Designing a small helical binder for TnpV

The target is the TnpV protein from Pseudomonadaceae, or possibly one domain of it. The binding site is mostly helical. It takes in a stretch from Leu3 to Ala18, a loop from Gly19 to Met21, and another helical stretch from Met39 to Lys51.

Target sequence: MSLNSEMHEVYLSMPMEAGLMPELKGLPFWARMTHEIMMAEDPAKITVLAKAGKLERFLKQKQEALSVQARKMEREWRKLNPLEADADYLRRSIWMNHGKQAVREQLISELAKSFKTPTEH

Starting binder, 71 residues long: DDDDDEEERFLIDLFWDLTLVLMKLVRLEKRERRAGRLSRRDSRFIKAIKRELVATLRIIARLIKEIEARR

Folding the sequences together gives this model.
């Protein structure tokens, strides 16, 4: 917990002051999440992409791909977890948010695995 | 000019190299603490090194900003 928070605070404040990194508040959700996961799992890749001037494009490409996949997974989740026909607006809202959160948790887990080194057992 | 561009490139590369060192140091510290191999003296030493790295990164970032402002 504090490892990611500590590194996140140092890392993002320094690049943002120099204009080397996009602001976190300006990144859409999946771009920001990919960036955070890379800091935790493969920080060397961040520095390689940043030195090449390709980090922002990489994160934007991930945003697009993950947004599409998340919407697909949400549709599948709703098929597997159907809402009652007589649900009111509040129950429908809770159901929709539950599906979104479940998909986010699953996709974040898959994304983190994609950055781990192959020698992890 | 060309000298400013070369200096900026060097400083950006240095900034990212030192940032990676800092990230690796934080990971090493966490690993050693979890294993119970991190003494109070070691923890203070690592904290001091992290402070020096952060201060150096701030100086580099300021130099980069100054170069960009000259353009």
């Amino acid at each position: 917990m504090s490892l990611n928070s500590e590194m996140h605070e140092v890392y993002l404040s320094m690049p943002m002051e120099a204009g080397l990194m996009p602001e976190l508040k300006g990144l859409p959700f999946w771009a920001r999440m990919t960036h955070e996961i890379m800091m935790a799992e493969d920080p060397a890749k961040i520095t390689v992409l940043a030195k090449a001037g390709k980090l922002e494009r990489f994160l934007k490409q991930k945003q697009e791909a993950l947004s599409v996949q998340a919407r697909k997974m949400e549709r599948e989740w709703r098929k597997l977890n159907p809402l009652e026909a007589d649900a009111d607006y509040l129950r429908r809202s809770i159901w929709m948010n539950h599906g979104k959160q479940a998909v986010r948790e699953q996709l974040i887990s898959e994304l983190a695995k994609s950055f781990k080194t192959p020698t992890e057992h | 000019d060309d000298d400013d561009d070369e200096e900026e490139r060097f400083l950006i590369d240095l900034f990212w190299d030192l940032t990676l060192v800092l990230m690796k140091l934080v990971r090493l510290e966490k690993r050693e603490r979890r294993a119970g191999r991190l003494s109070r003296r070691d923890s203070r030493f690592i904290k001091a090194i992290k402070r020096e790295l952060v201060a150096t990164l701030r100086i580099i970032a300021r130099l980069i900003k100054e170069i960009e402002a000259r353009r």

All structures and changes in binding here are computed, not measured. Each step mutates the binder and compares the result with the parent, the best design up to that point.

We begin with R9A/D13G in the binder's first helix, where Arg9 grazes the target's Lys51 and Asp13 rests against it. How does this variant compare with the parent in affinity?

Prediction: It falls short, with no reliable placement on the target. Losing a negative charge near a lysine could hurt, as could putting glycine in a helix, but the two mutations cannot be judged separately.

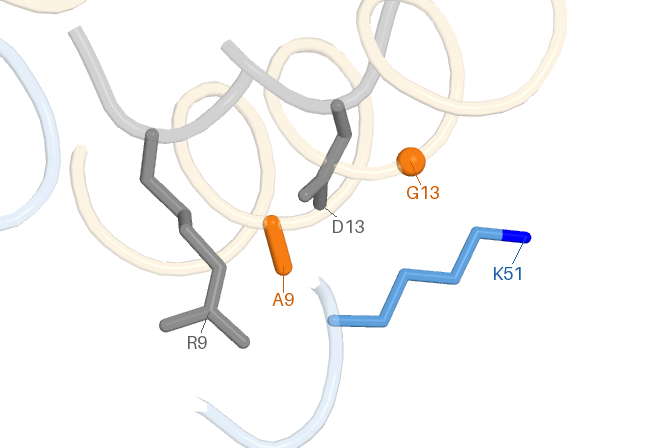
R9A/D13G near the target's Lys51, with old side chains in gray, new ones in orange and target residues in blue. These views use one predicted model apiece and draw its polar contacts as dashes; a bond that most other predictions lack is treated as absent in the text.

The binder's Thr19 lies against the target's Tyr11. Would T19L be worth keeping?

Prediction: No, binding declines, and the binder's position becomes uncertain. Leucine is longer than threonine and may not fit so close to the ring.

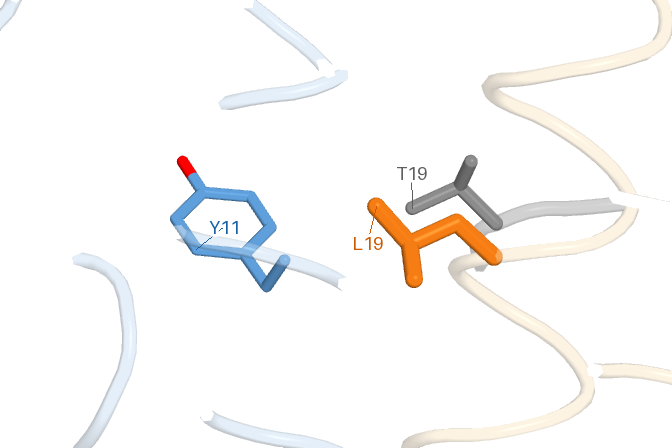
T19L beside the target's Tyr11.

Next is K30R/K50F. The binder's Lys30 brushes the target's Leu3, and Lys50, on its second helix, brushes the target's Glu6. What happens to complex formation?

Prediction: It is favoured, and this variant becomes the parent. The binder shifts, Phe50 meets the target's Leu3, Glu6 and Met7, and Arg30 just reaches its Asn4. The binder's Arg27 also gains a hydrogen bond to the backbone of the target's Glu41. Covering nonpolar surface with a ring plausibly helps, though neither mutation is tested alone.

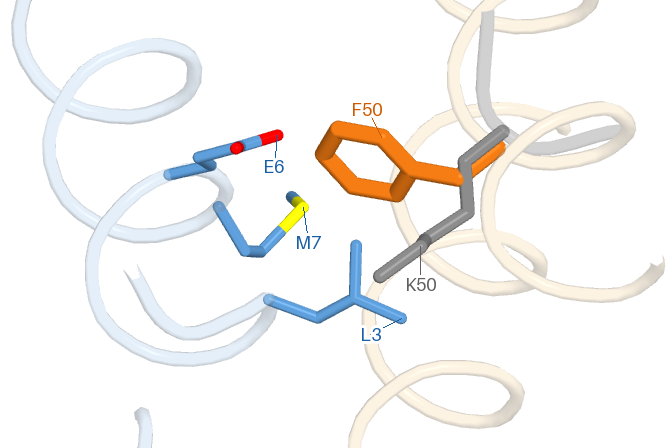
K50F with the target's Leu3, Glu6 and Met7.

The binder's Leu22 now sits against the target's Met7. How would you rate L22I?

Prediction: Neutral, most likely, so the parent stays. Ile22 makes only slight contact with Met7, and the hydrogen bond to Glu41 disappears. Neither contact seems decisive.

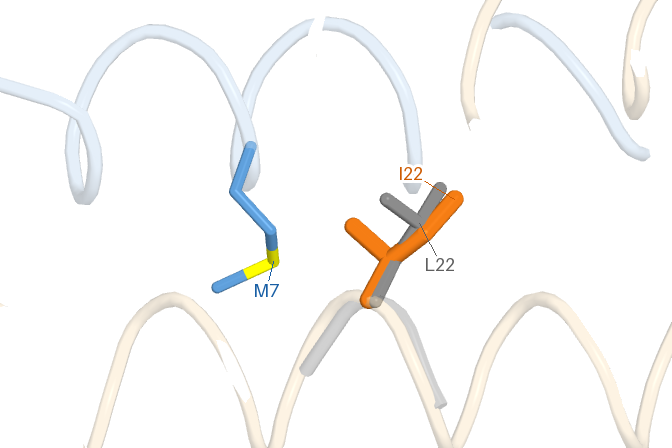
L22I beside the target's Met7.

Consider M23H/V26I. The binder's Met23 touches the target's Met7 and Pro43, while Val26 touches the target's Leu3, Asn4 and Met7. How does this pair compare with the parent?

Prediction: It binds less well, and no dependable arrangement emerges. A polar histidine may be unwelcome between methionine and proline, but this step cannot assign the loss to either mutation.

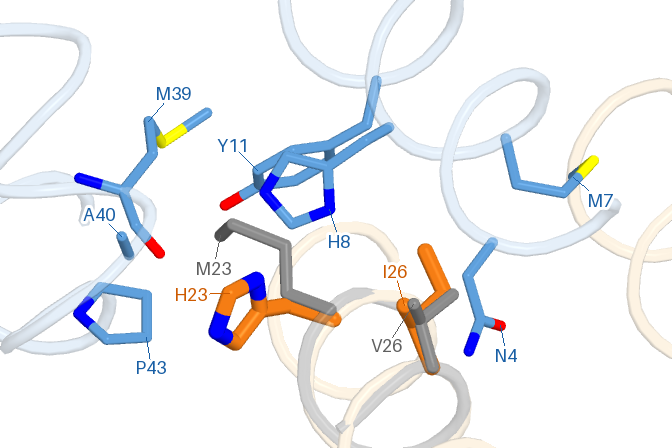
M23H/V26I among target residues including Asn4, Met7, Tyr11 and Pro43.

T19Y puts an aromatic ring where the binder's threonine meets the target's Tyr11. Is it worth adopting?

Prediction: No, binding declines sharply, and the complex cannot be modelled with confidence. As with leucine, crowding is a reasonable guess.

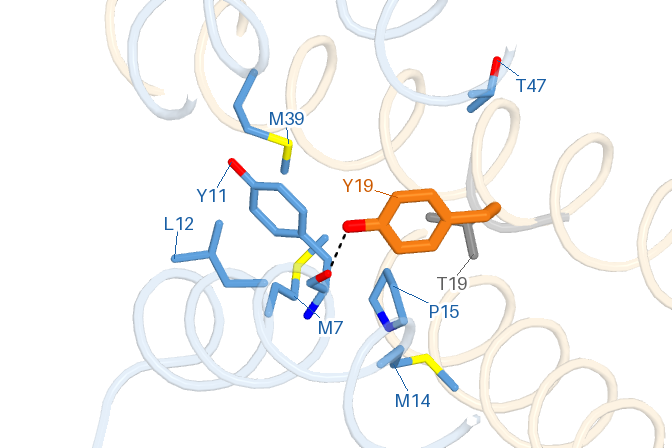
T19Y with the target's Tyr11, Met14, Pro15 and their neighbours.

In I12L/F50R, the binder's Ile12 starts against the target's loop residue Leu20, and Phe50 against the target's Leu3, Glu6 and Met7. What is the effect on complex formation?

Prediction: It is disfavoured, and the binder has no clear placement. Arginine could in principle pair with Glu6, but it may cover the nonpolar neighbours poorly. I12L could also contribute.

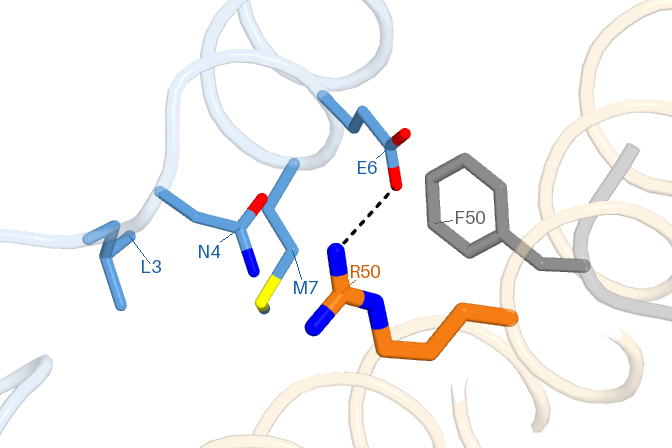
F50R with the target's Leu3, Asn4, Glu6 and Met7.

F50W enlarges the binder's ring at that same patch of Leu3, Glu6 and Met7. How would you rate it?

Prediction: Harmful, most likely. Trp50 contacts the target's Val10 instead. The binder's Met23 loses the target's Met7, and Val26 loses the target's Leu3 and Asn4. The larger ring seems to nudge the binder off its seat.

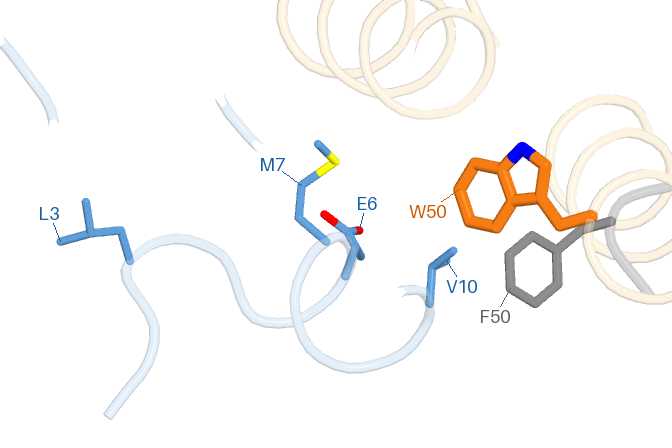
F50W with the target's Leu3, Glu6, Met7 and Val10.

The binder's Trp16 nestles among the target's Tyr11, Pro15, Leu20, Met21, Thr47, Ala50 and Lys51. How does W16Y compare with the parent in affinity?

Prediction: It falls far short, with no trustworthy binding position. A single ring probably cannot fill the space that tryptophan's fused rings occupy.

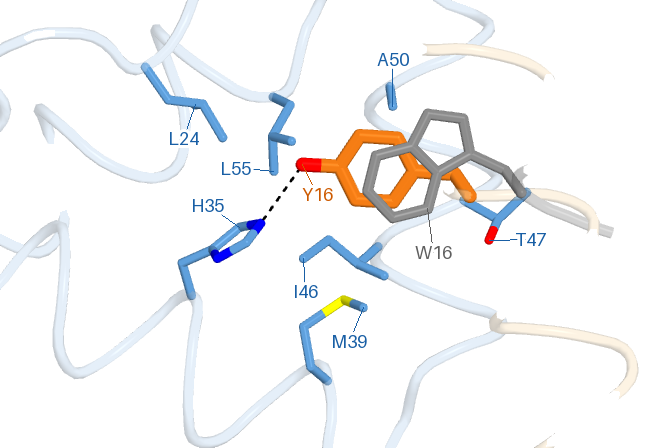
W16Y with nearby target residues including Met39, Ile46, Thr47 and Ala50.

The binder's Met23 bridges the target's Met7 and Pro43. Would M23L be worth keeping?

Prediction: Yes, binding improves, giving a new parent. Leu23 keeps both partners, although the binder's Arg27 loses its bond to the target's Glu41 and Ala61 leaves the target's Ala18. The contacts do not explain the gain. Perhaps leucine offers similar nonpolar bulk with less flexibility to give up on binding.

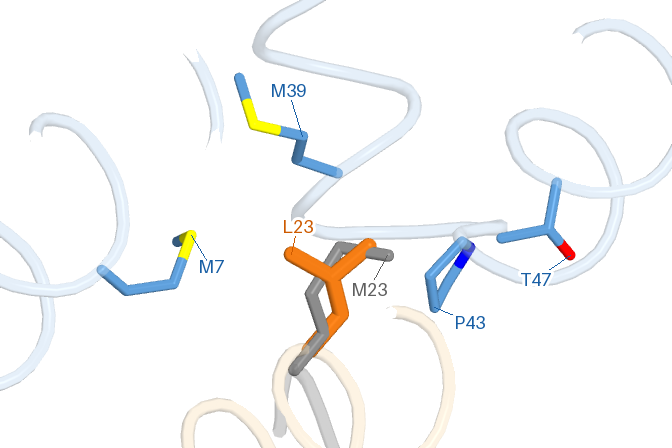
M23L with the target's Met7, Met39, Pro43 and Thr47.

On the binder's second helix, Leu57 leans on the target's Met14. What does L57I do to complex formation?

Prediction: It is strongly favoured, and the mutation is carried forward. Ile57 still touches Met14. The binder's Phe15 gains the target's Ala18, while Glu29 and Val26 form hydrogen bonds to the target's Asn4, the latter through a backbone atom. Some contacts with the target's Leu3 and Met7 are lost. Moving the side chain's branch point may subtly reseat the helices.

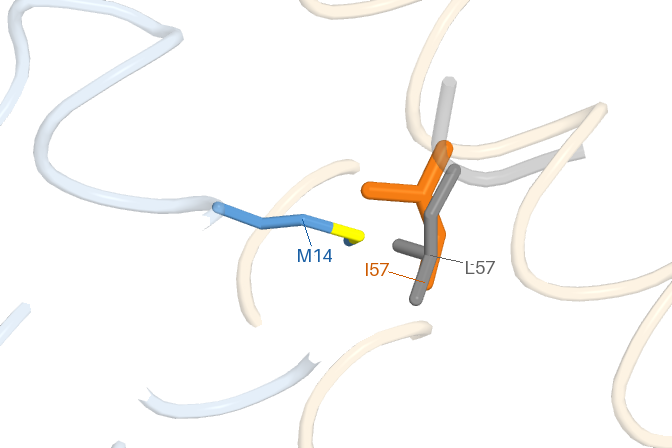
L57I beside the target's Met14.

In this parent, the binder's Thr19 still meets the target's Tyr11. How would you rate T19L here?

Prediction: Very harmful, most likely. Leu19 keeps the tyrosine contact, but the binder's Val26 loses its bond to the target's Asn4. Its Leu25 and Ile46 also part from the target's Met7 and Leu3, respectively. Extra bulk here may prise that end of the interface open.

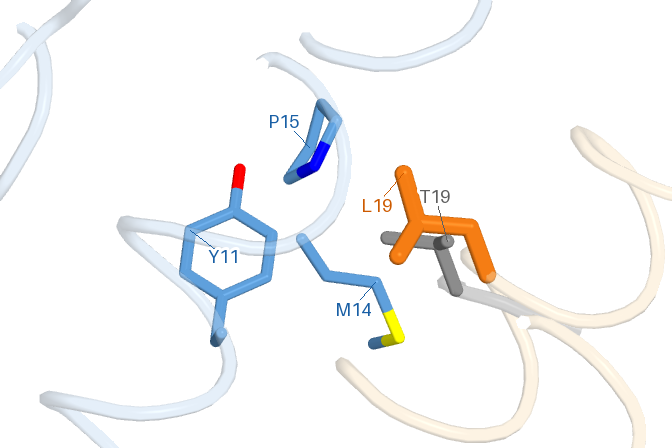
T19L with the target's Tyr11, Met14 and Pro15.

W16F replaces the binder's tryptophan, now against the target's Pro15, Leu20, Met21, Thr47, Ala50 and Lys51, with phenylalanine. How does it compare with the parent?

Prediction: It binds far less well, and its placement is unresolved. Tyrosine fares similarly with its hydroxyl, so the shared problem is probably losing tryptophan's size and shape.

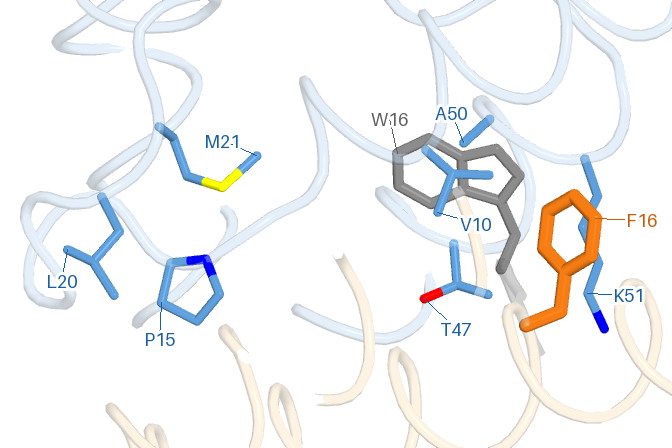
W16F among target residues including Pro15, Leu20, Met21, Thr47 and Ala50.

Near the binder's C-terminus, Glu68 has no lasting contact with the target. Is E68K worth adopting?

Prediction: No, binding declines. Lys68 skims the target's Ala18, Gly19 and Leu20, none of which offers a charged partner. The binder's Glu29 and Phe50 regain the target's Leu3, but the same contacts lost with T19L vanish. Why so distant a mutation does this is unclear.

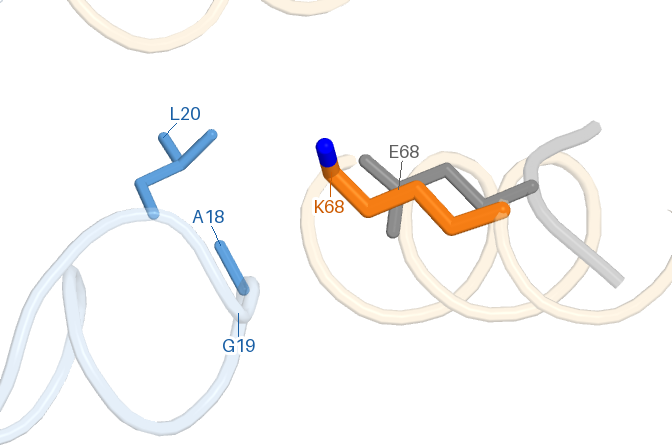
E68K near the target's Ala18, Gly19 and Leu20.

The binder's Ala61 is back against the target's Ala18 in this parent. What is the effect of A61L on complex formation?

Prediction: It is strongly disfavoured. The binder adopts a different position, with Leu61 against the target's Met7. The close approach of two alanines probably leaves no room for leucine.

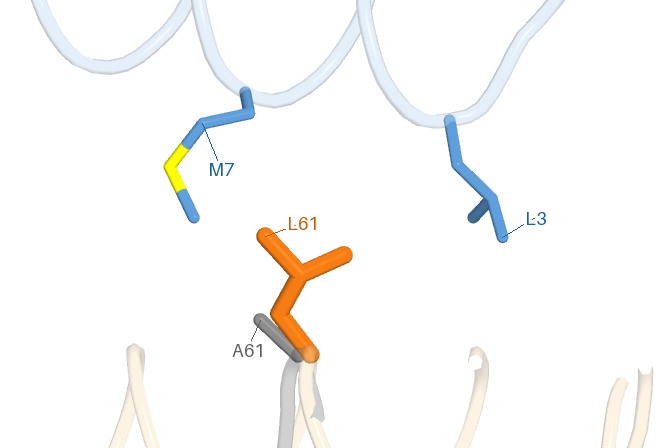
A61L with the target's Leu3 and Met7, the old binder overlaid on the new pose.

The binder's Val26 touches the target's Met7 and makes a backbone hydrogen bond with its Asn4. How would you rate V26I on its own?

Prediction: Beneficial, most likely, and it is kept. Ile26 preserves both interactions, while the binder's Arg27 loses a hydrogen bond to the backbone of the target's Ala40. The extra carbon may fit Met7 more snugly. This casts suspicion on histidine in M23H/V26I, although the parent has changed since then.

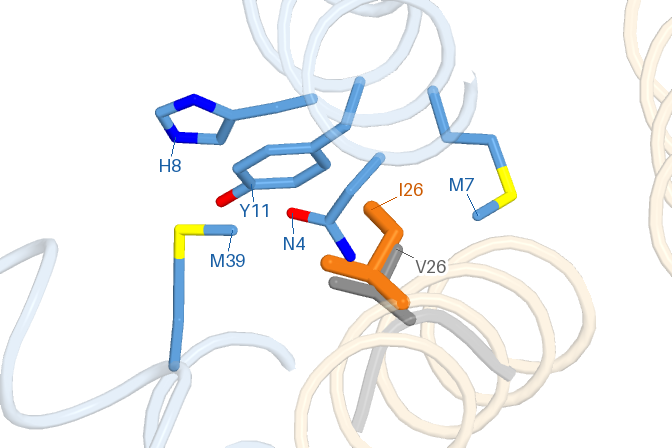
V26I with the target's Asn4, Met7, His8, Tyr11 and Met39.

The best design carries M23L/V26I/K30R/K50F/L57I. It is predicted to bind far better than the starting binder, and its interface is modelled with confidence.

Final sequence: DDDDDEEERFLIDLFWDLTLVLLKLIRLERRERRAGRLSRRDSRFIKAIFRELVATIRIIARLIKEIEARR

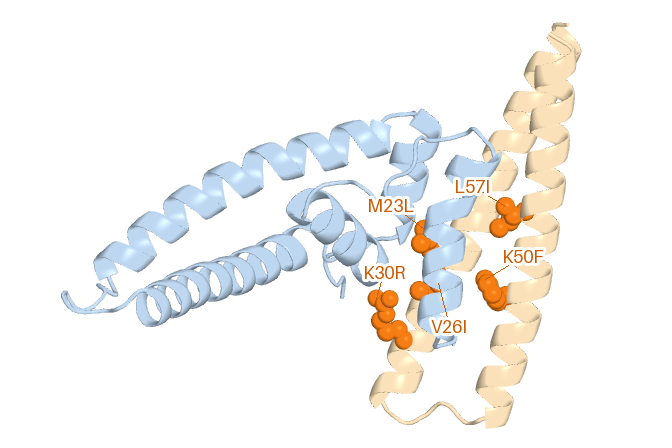
The final complex, with the target in pale blue, the binder in pale orange and side chains that differ from the start as orange spheres.

For this target, the predictions favor closely fitted nonpolar side chains on both binder helices. Tryptophan at binder position 16 appears to anchor the interface among the target's Pro15, Met21, Thr47, Ala50 and Lys51. Leucine suits position 23, against the target's Tyr11, Met39, Pro43 and Ile46. Isoleucine suits positions 26 and 57, against the target's Met7 and Met14, respectively, and phenylalanine suits position 50, over the target's Glu6, Met7 and Val10.

Polar contacts line the edges of the final model. The binder's Asp17 and Arg58 form salt bridges with the target's Lys51 and Glu17, and its Ile26 and Glu29 hydrogen-bond to the target's Asn4, though none of these bonds is tested in isolation.

The predictions also favor keeping the binder's Thr19 and Ala61 small where they face the target's Tyr11 and Ala18. They argue against a smaller ring at binder position 16, a larger ring at 50 and lysine at 68, and less certainly against histidine at 23, arginine at 50 and the R9A/D13G pair.